Designing a minibinder against bacterial endonuclease III

The binder covered a stretch of helices and loops on endonuclease III, a bacterial DNA repair enzyme. This surface was rich in arginine and lysine, with polar side chains, aromatic rings and a glycine-containing loop among them.

Target sequence: MAKDKKSRLILNRLSKRYPNAASELNFKNSYQLVISAILSAQCTDKMVNRVTPQLFRKFPSFSALSKAPLKDIERIITPINYYRTKAKNIKRLSQIVTKELSGRLPKDFEGMVSLPGVGRKTANVVLGELGISKTLPVDTHVFRVARRLGLSSGKRPEDVEEDLKGIFPPSQWRKVHHSFILHGRYLCKAKNPKCGDCPLTDLCPNGTPKNGTPKN

Starting binder, 65 residues in four helices: MLAEFLEDKSPEMLEYFYEIAEKKLNKEISDADFDDYIGINGFDDEDLKYYLEEIKKELEEYERQ

Predicted starting complex, target first:
């Protein structure tokens, strides 16, 4: 099947299955978004969502978090992987945003990655969620799904990102990102993928519902 | 827990994380490059050794299948 036709069918079917695909991190504004995204590095969204209600109640803004004693931040986020480093980063980021950026996040990639705790993936997640840039962040779920569907043979997340950007137009990148995440998280799992329930079996090189584990 | 995060990763993603963390421990990549690949900065050697150990455990689970 031609790559263009296959990619359209994949996105169409996943859009039908996940018509409201969106981030599963809980946030209500750009402050909460960037802090949650930093906390989610090497950590599950479920764990982040467990600590952020208390964190945001106690420190509801960049200004509040910038003034917070480091130990108070650490106590709240202690279940988070690498919480000491993350606590330092979110406090420092909050100080920079408050003191130097008038309380507002940068609106470009270079400004975002200059902030403590914000790498390439986090910057693209934030800018994409805020509608500032069209981004296609590749996490572990997007990486696995894209490779298993044969949309990419890239061995690194950044290679998979470039491949997907070459396949889908920018107007579809948000939908690709979120629907591939939900598909990978809940159906096309790393261990024991639910191929018997998969709407993409006819399009998937690994689509052997009862007979084996996907190659990738 | 880190194990909880790693358990839903494919072998290819685990190998990618392992390679990057090993290079960082061996001082073969910068802090900036590590942050770009892993999404966290400020790992010391103890953090890196723990991370590598947990990845290895998860890869061994795939081998047992």
């Amino acid at each position: 099947m031609a790559k263009d036709k296959k990619s359209r069918l994949i996105l169409n079917r996943l859009s039908k299955r996940y018509p409201n695909a969106a981030s599963e991190l809980n946030f209500k504004n750009s402050y909460q978004l960037v802090i949650s995204a930093i906390l989610s590095a090497q950590c599950t969204d479920k764990m982040v969502n467990r600590v952020t209600p208390q964190l945001f109640r106690k420190f509801p803004s960049f200004s509040a978090l910038s003034k917070a004693p480091l130990k108070d931040i650490e106590r709240i986020i202690t279940p988070i992987n690498y919480y000491r480093t993350k606590a330092k980063n979110i406090k420092r980021l909050s100080q920079i945003v408050t003191k130097e950026l008038s309380g507002r996040l940068p609106k470009d990639f270079e400004g975002m990655v200059s902030l403590p705790g914000v790498g390439r993936k986090t910057a693209n997640v934030v800018l994409g969620e805020l509608g500032i840039s069209k981004t296609l962040p590749v996490d572990t779920h997007v990486f696995r799904v894209a490779r298993r569907l044969g949309l990419s043979s890239g061995k690194r997340p950044e290679d998979v990102e470039e491949d997907l950007k070459g396949i889908f137009p920018p107007s579809q990148w948000r939908k690709v990102h979120h629907s591939f995440i939900l598909h990978g998280r809940y159906l096309c799992k790393a261990k024991n993928p639910k191929c018997g329930d998969c709407p993409l079996t006819d399009l998937c090189p690994n689509g052997t519902p009862k007979n084996g584990t996907p190659k990738n | 827990m880190l194990a909880e995060f790693l358990e839903d990763k494919s072998p290819e993603m685990l190998e990618y994380f392992y390679e990057i963390a090993e290079k960082k421990l061996n001082k073969e990549i910068s802090d900036a490059d590590f942050d770009d690949y892993i999404g966290i900065n400020g790992f010391d050697d103890e953090d890196l050794k723990y991370y590598l150990e947990e990845i290895k455990k998860e890869l061994e689970e795939y081998e047992r299948q």

All structures and outcomes here were computed, and none was measured in a laboratory.

The first design combined Glu12→Arg/Tyr37→Phe, and its predicted effect on binding, judged against the starting binder, was a reduction. Glu12, in helix 2, had grazed the target's Phe143 and Arg147, while Tyr37, in helix 3, had rested against target Arg156. The variant could not be placed reliably. A positive charge near Arg147 may have been unwelcome, but the lost tyrosine hydroxyl could also have mattered.

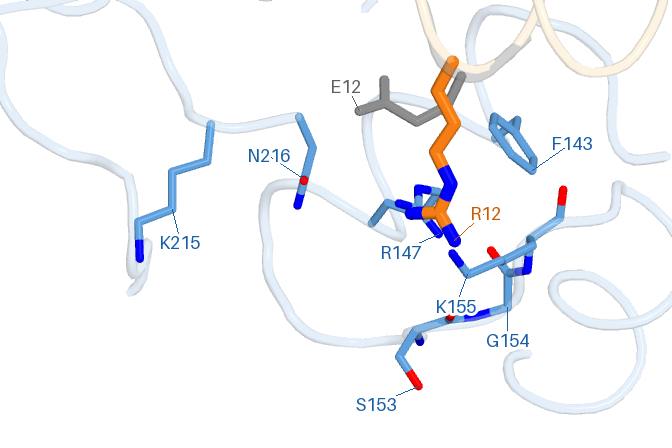
Glu12→Arg, laid onto the earlier pose near target Phe143 and Arg147, with the old side chain gray, the new one orange and target residues blue. Throughout, dashed lines are the polar contacts of just the one model drawn; the text counts only contacts that most of the models share.

Applied to the starting binder, Ser10→Ala strongly disfavored predicted binding. This loop serine had made only glancing contact with the target's Phe143, Arg144 and Ala190, yet the alanine variant had no dependable binding position. Such light contacts did not explain the loss, though the hydroxyl may have helped shape the turn into helix 2.

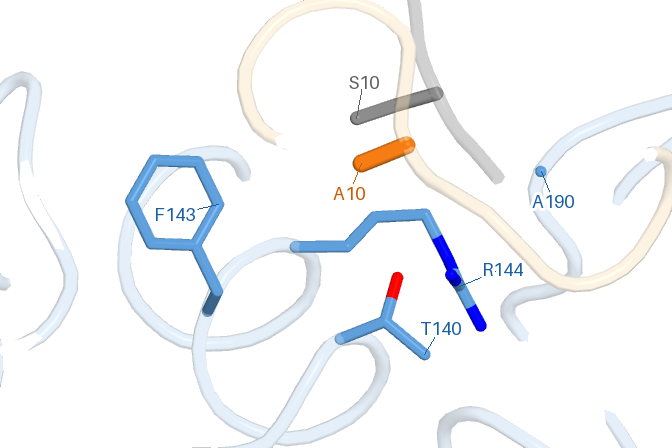
Ser10→Ala near target Phe143, Arg144 and Ala190.

When Glu12→Leu was introduced into the starting binder, predicted binding declined sharply, and the placement was again uncertain. Leucine might have suited the target's Phe143, but it removed a negative charge near target Arg147 and Lys215. Both replacements at position 12 gave up that charge, suggesting that an acid was useful even with little direct contact.

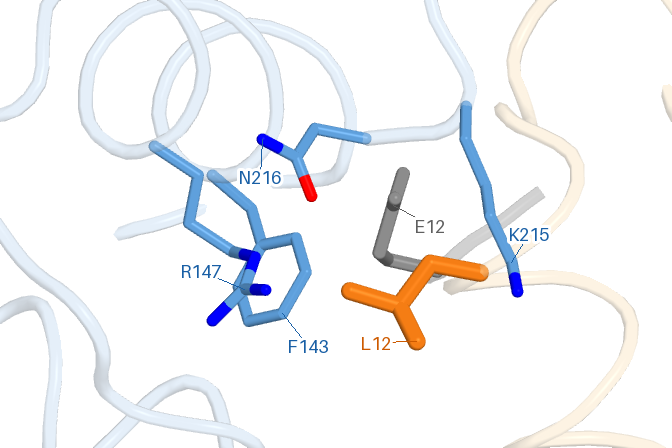
Glu12→Leu near target Phe143, Arg147 and Lys215.

The predicted effect of Tyr62→Lys, still judged against the starting binder, was a reduction. Tyr62, in helix 4, had lain against the target's Lys191, and without it no reliable arrangement emerged. An aromatic ring offers a broad face to a lysine side chain, whereas a second lysine removes that face and may add repulsion.

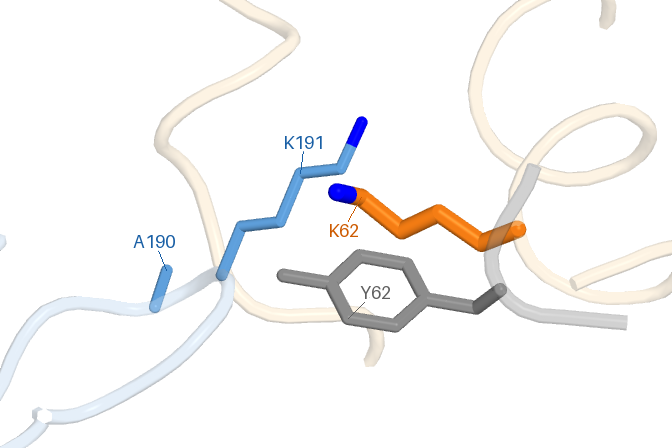
Tyr62→Lys beside target Ala190 and Lys191.

Met1→Asn favored predicted binding and was carried forward. The binder's terminal methionine had only brushed target Pro79 and Asn81, whereas asparagine formed a backbone hydrogen bond to Asn81. Elsewhere, binder Ser10 settled against target Arg144 and binder Phe17 against target Thr140, while binder Asp8 lost its backbone hydrogen bond to Arg144. A polar residue plausibly suited this end of the interface, although the gain may have come from the wider adjustment.

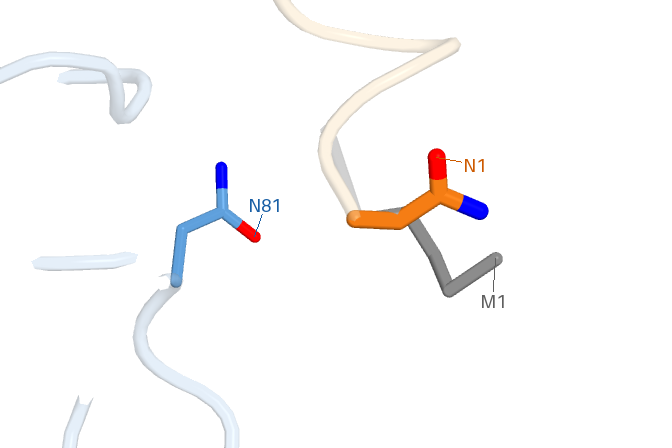
Met1→Asn beside target Asn81.

When Asp8→Ser was introduced into the best design so far, predicted binding declined. Asp8, in helix 1, had sat at the edge of the target's His141, Arg144 and Ala190, and serine kept faint contact with only the last two. Binder Glu7 gained contact with target Lys191 and binder Phe17 with target Gln42, but Asn1 lost its bond to target Asn81. Removing an acid beside Arg144 was a plausible cause of the decline.

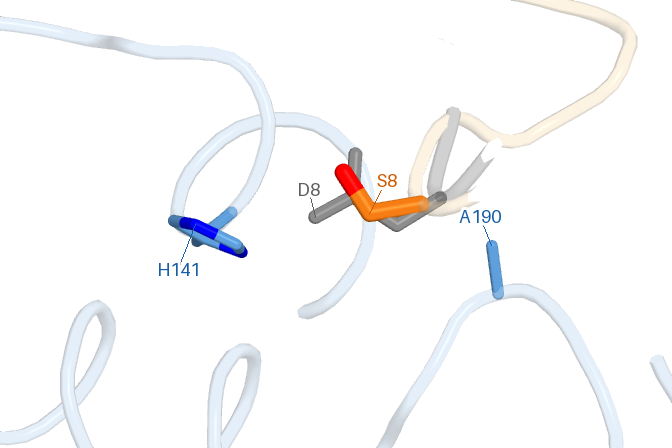
Asp8→Ser near target His141 and Ala190.

The predicted effect of Glu61→Ser on the best design so far was neutral, and it was not kept. In helix 4, a marginal contact with the target's Lys191 became a hydrogen bond. The new bond may simply have offset the loss of a negative charge near that lysine.

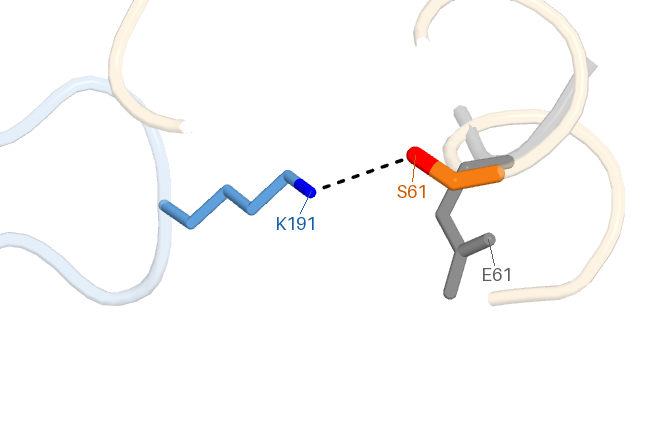
Glu61→Ser beside target Lys191.

Applied to the best design so far, Tyr62→Met disfavored predicted binding. Methionine still lay against the target's Lys191, as tyrosine had. Since both lysine and methionine fared worse here, the flat, rigid ring probably supplied something that a flexible chain could not.

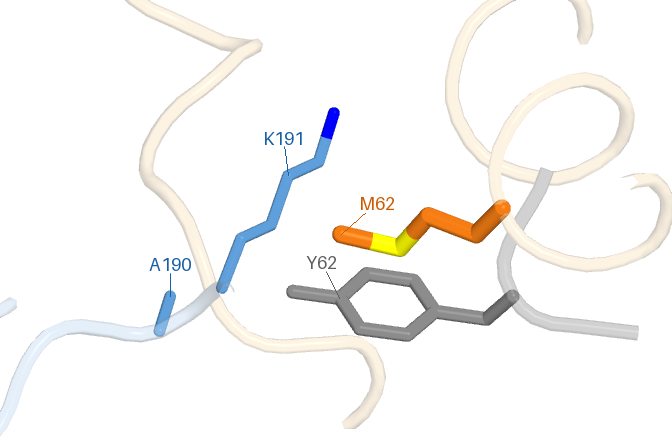
Tyr62→Met beside target Ala190 and Lys191.

When Lys9→Val was introduced, predicted binding improved greatly, and this became the best design so far. Both residues rested against the target's Thr140 from the loop after helix 1. The change appeared next door, where binder Asp8 regained its backbone hydrogen bond to target Arg144, formed a salt bridge with it and hydrogen-bonded to the backbone of target Ala190. Removing a positive charge from this basic neighborhood, or stiffening the loop with a branched residue, may have let Asp8 settle.

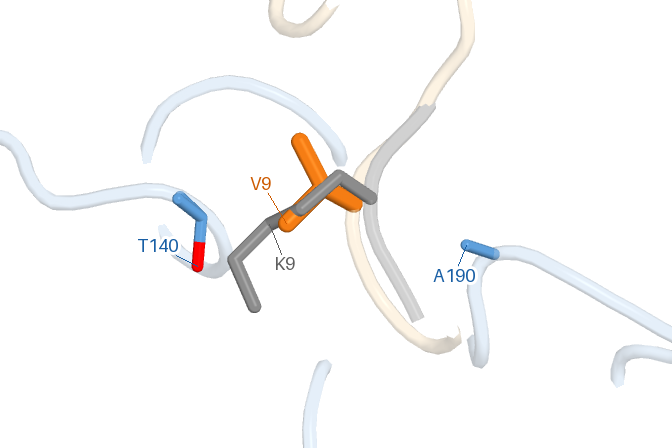
Lys9→Val near target Thr140 and Ala190.

The predicted effect of Met13→Ile, judged against the new best design, was a reduction. From helix 2, methionine had spanned the target's Thr140, Phe143 and Pro157. Isoleucine kept the first two but missed Pro157, and a new salt bridge between binder Glu61 and target Lys191 did not compensate. This largely nonpolar patch seemed to need the reach of a long, unbranched side chain.

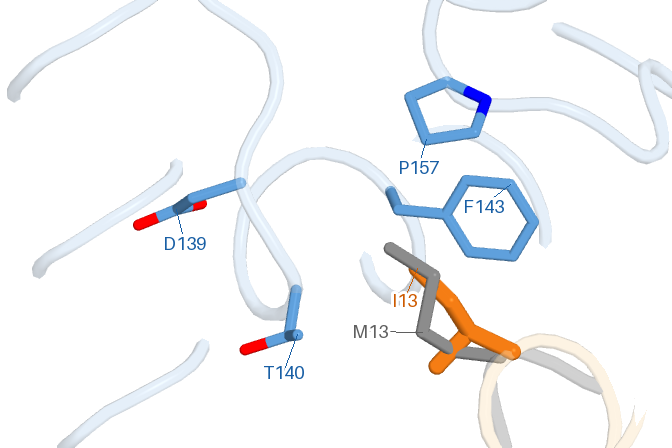
Met13→Ile near target Thr140, Phe143 and Pro157.

Applied to the best design so far, Tyr16→Asn/Asp36→Tyr strongly disfavored predicted binding. Tyr16, in helix 2, had leaned on the target's Arg156 and Pro157, whereas asparagine found no lasting partner. Asp36, in helix 3, had touched target Arg120 and hydrogen-bonded to its backbone, but tyrosine instead met target Arg156 and Glu158, bonding to the latter. The whole binder shifted, making some new contacts while its Leu2 lost target Asn81 and Tyr82 and its Phe5 lost target Gln42. Either replacement could have driven this.

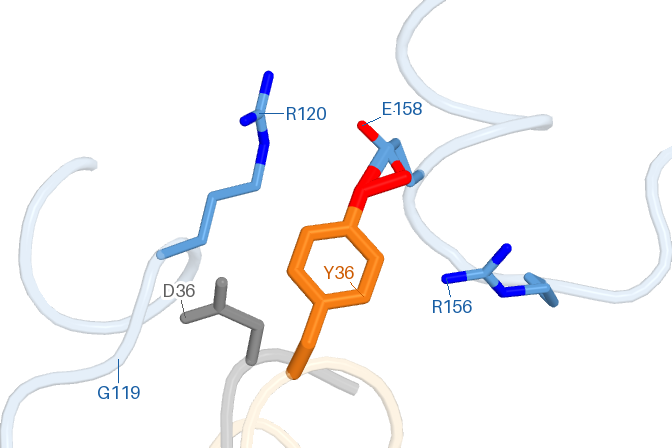
Asp36→Tyr with target Arg120, Arg156 and Glu158.

When Gly39→Gln/Asp47→Glu was introduced into the best design so far, predicted binding held steady, and the pair was dropped. The loop glycine had skimmed the target's Ala41 and Gly117. Glutamine lay against target Ala41 and Gly119 and hydrogen-bonded to Thr122 and the Gly117 backbone. In helix 4, Glu47 kept the aspartate's contact with target Tyr82 and added a bond to target Thr85, while binder Glu61 paired with target Lys191. The extra contacts brought no evident gain, perhaps because burying and ordering flexible polar groups has a cost.

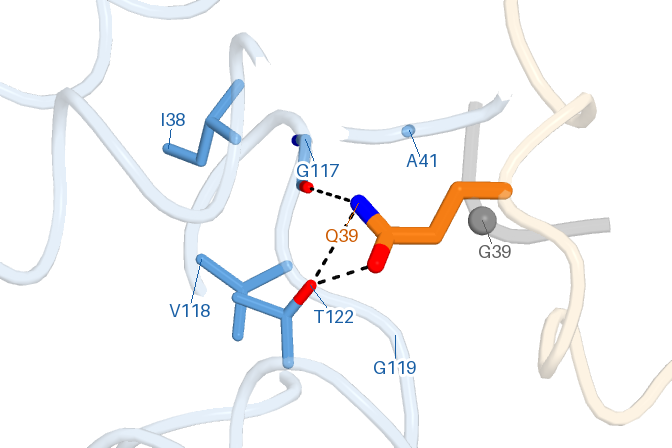
Gly39→Gln near target Ala41, Gly117, Gly119 and Thr122.

The predicted effect of Asn1→Ile/Ile40→His on the best design so far was a large reduction. Position 1 traded its backbone hydrogen bond to target Asn81 for a faint touch, and binder Leu2 left target Tyr82. In the loop after helix 3, Ile40 had nestled among the target's Ala41, Gln42, Tyr82 and Lys86. Histidine lost the first two and picked up Thr85. Its polar ring may have fitted this site poorly, though neither replacement was tried alone.

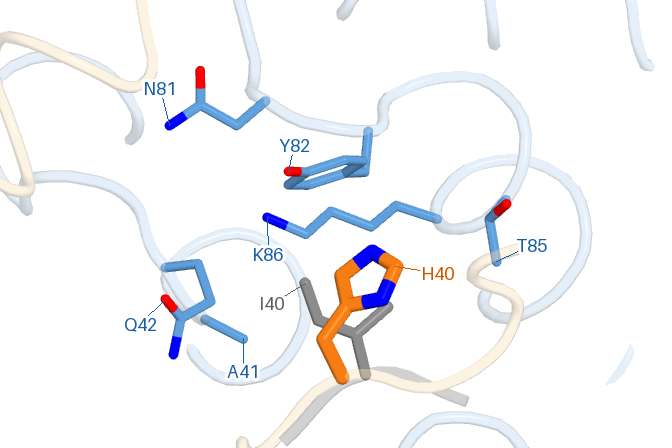
Ile40→His among target Ala41, Gln42, Tyr82, Thr85 and Lys86.

Asp35→Leu/Asn41→Ser favored predicted binding over the best design so far, and both replacements were kept. Asp35, in helix 3, had scarcely reached the target's Gly119, whereas leucine covered Gly117, Val118 and Gly119. Glycines leave backbone exposed, which a nonpolar side chain can lie against. In the binder's following loop, Ser41 preserved the asparagine's hydrogen bond to target Asn89 and added a backbone bond to target Thr85. The gain could not be assigned to either replacement alone.

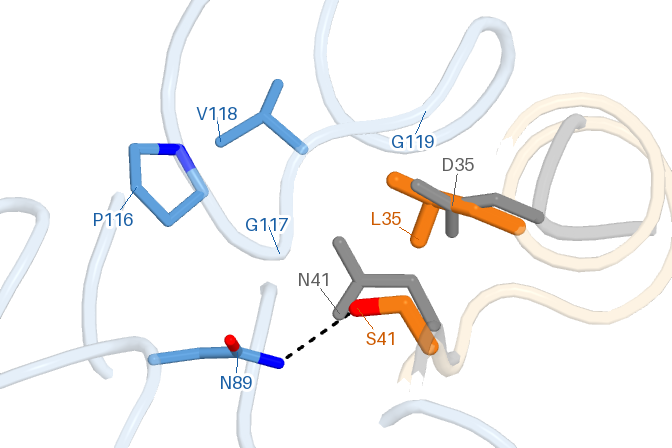
Asp35→Leu/Asn41→Ser near target Asn89, Gly117, Val118 and Gly119.

When Asn1→His was introduced into that design, predicted binding held steady, and asparagine was retained. Histidine gave up the backbone hydrogen bond to the target's Asn81 and only grazed target Met47, Pro79 and Asn81. That bond therefore seemed dispensable here, and polarity may have mattered more at the terminus.

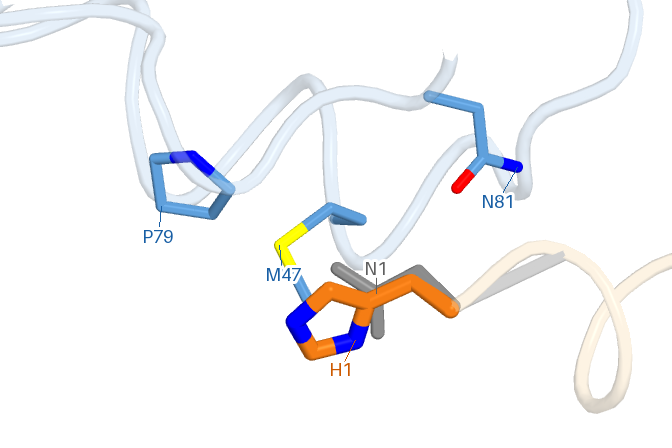
Asn1→His near target Met47, Pro79 and Asn81.

The predicted effect of Asn1→His/Leu2→Met on the best design so far was also neutral, and it was set aside. Histidine behaved as before. At the start of helix 1, methionine kept leucine's backbone hydrogen bond to target Asn81 and its contact with target Tyr82, and lay more closely against Asn81. Binder Phe43 also met target Thr85, and binder Tyr50 met Tyr82. Either nonpolar side chain appeared adequate at position 2.

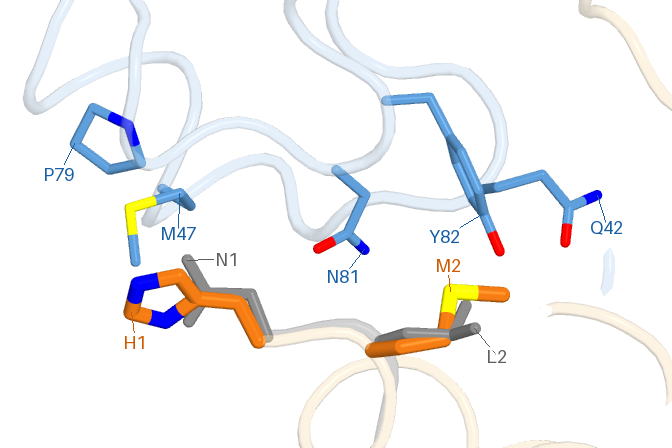
Asn1→His/Leu2→Met near target Met47, Asn81 and Tyr82.

Applied to the best design so far, Asp36→Asn was predicted to be binding-neutral and was not adopted. Asparagine kept the hydrogen bond to the backbone of target Arg120 and added some packing against that residue. A short polar side chain apparently sufficed, with or without a charge.

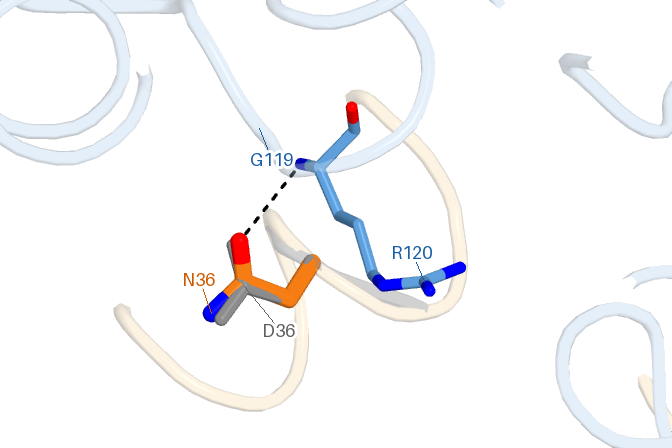
Asp36→Asn beside target Gly119 and Arg120.

The best design overall carried Met1→Asn/Lys9→Val/Asp35→Leu/Asn41→Ser. Its predicted binding was far better than that of the starting binder, and its interface was modelled with confidence.

Final binder sequence: NLAEFLEDVSPEMLEYFYEIAEKKLNKEISDADFLDYIGISGFDDEDLKYYLEEIKKELEEYERQ

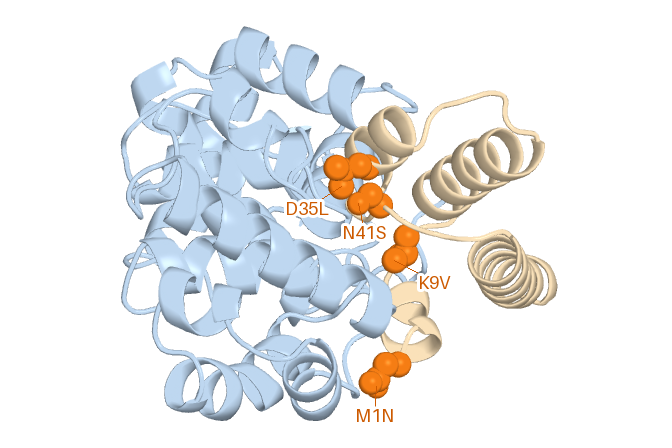
The final complex, with the target pale blue, the binder pale orange and the side chains that differ from the start as orange spheres.

Around the target's Thr140, Phe143, Arg144 and Arg147, the predictions favored acids at binder positions 8 and 12, valine over lysine at 9, serine at 10 and a long methionine at 13. At target Lys191 they favored tyrosine at binder position 62, alongside the binder's Glu58 salt bridge. Near target Asn81, they accepted asparagine or histidine at position 1 and leucine or methionine at 2.

Paired replacements gave less certain support to binder Tyr16 against target Arg156 and Pro157, Ile40 between target Gln42 and Tyr82, and Leu35 with Ser41 at the target's glycine loop and Asn89. Position 36 accepted aspartate or asparagine for its bond to the target's Arg120 backbone. Binder Phe5, Ile38 and Tyr51 surrounded target Gln42 but were never varied. The predictions argued against placing positive charges beside the target's basic residues and against giving up the side chains of binder Ser10, Met13 or Tyr62, and they did not reliably reward extra hydrogen bonds.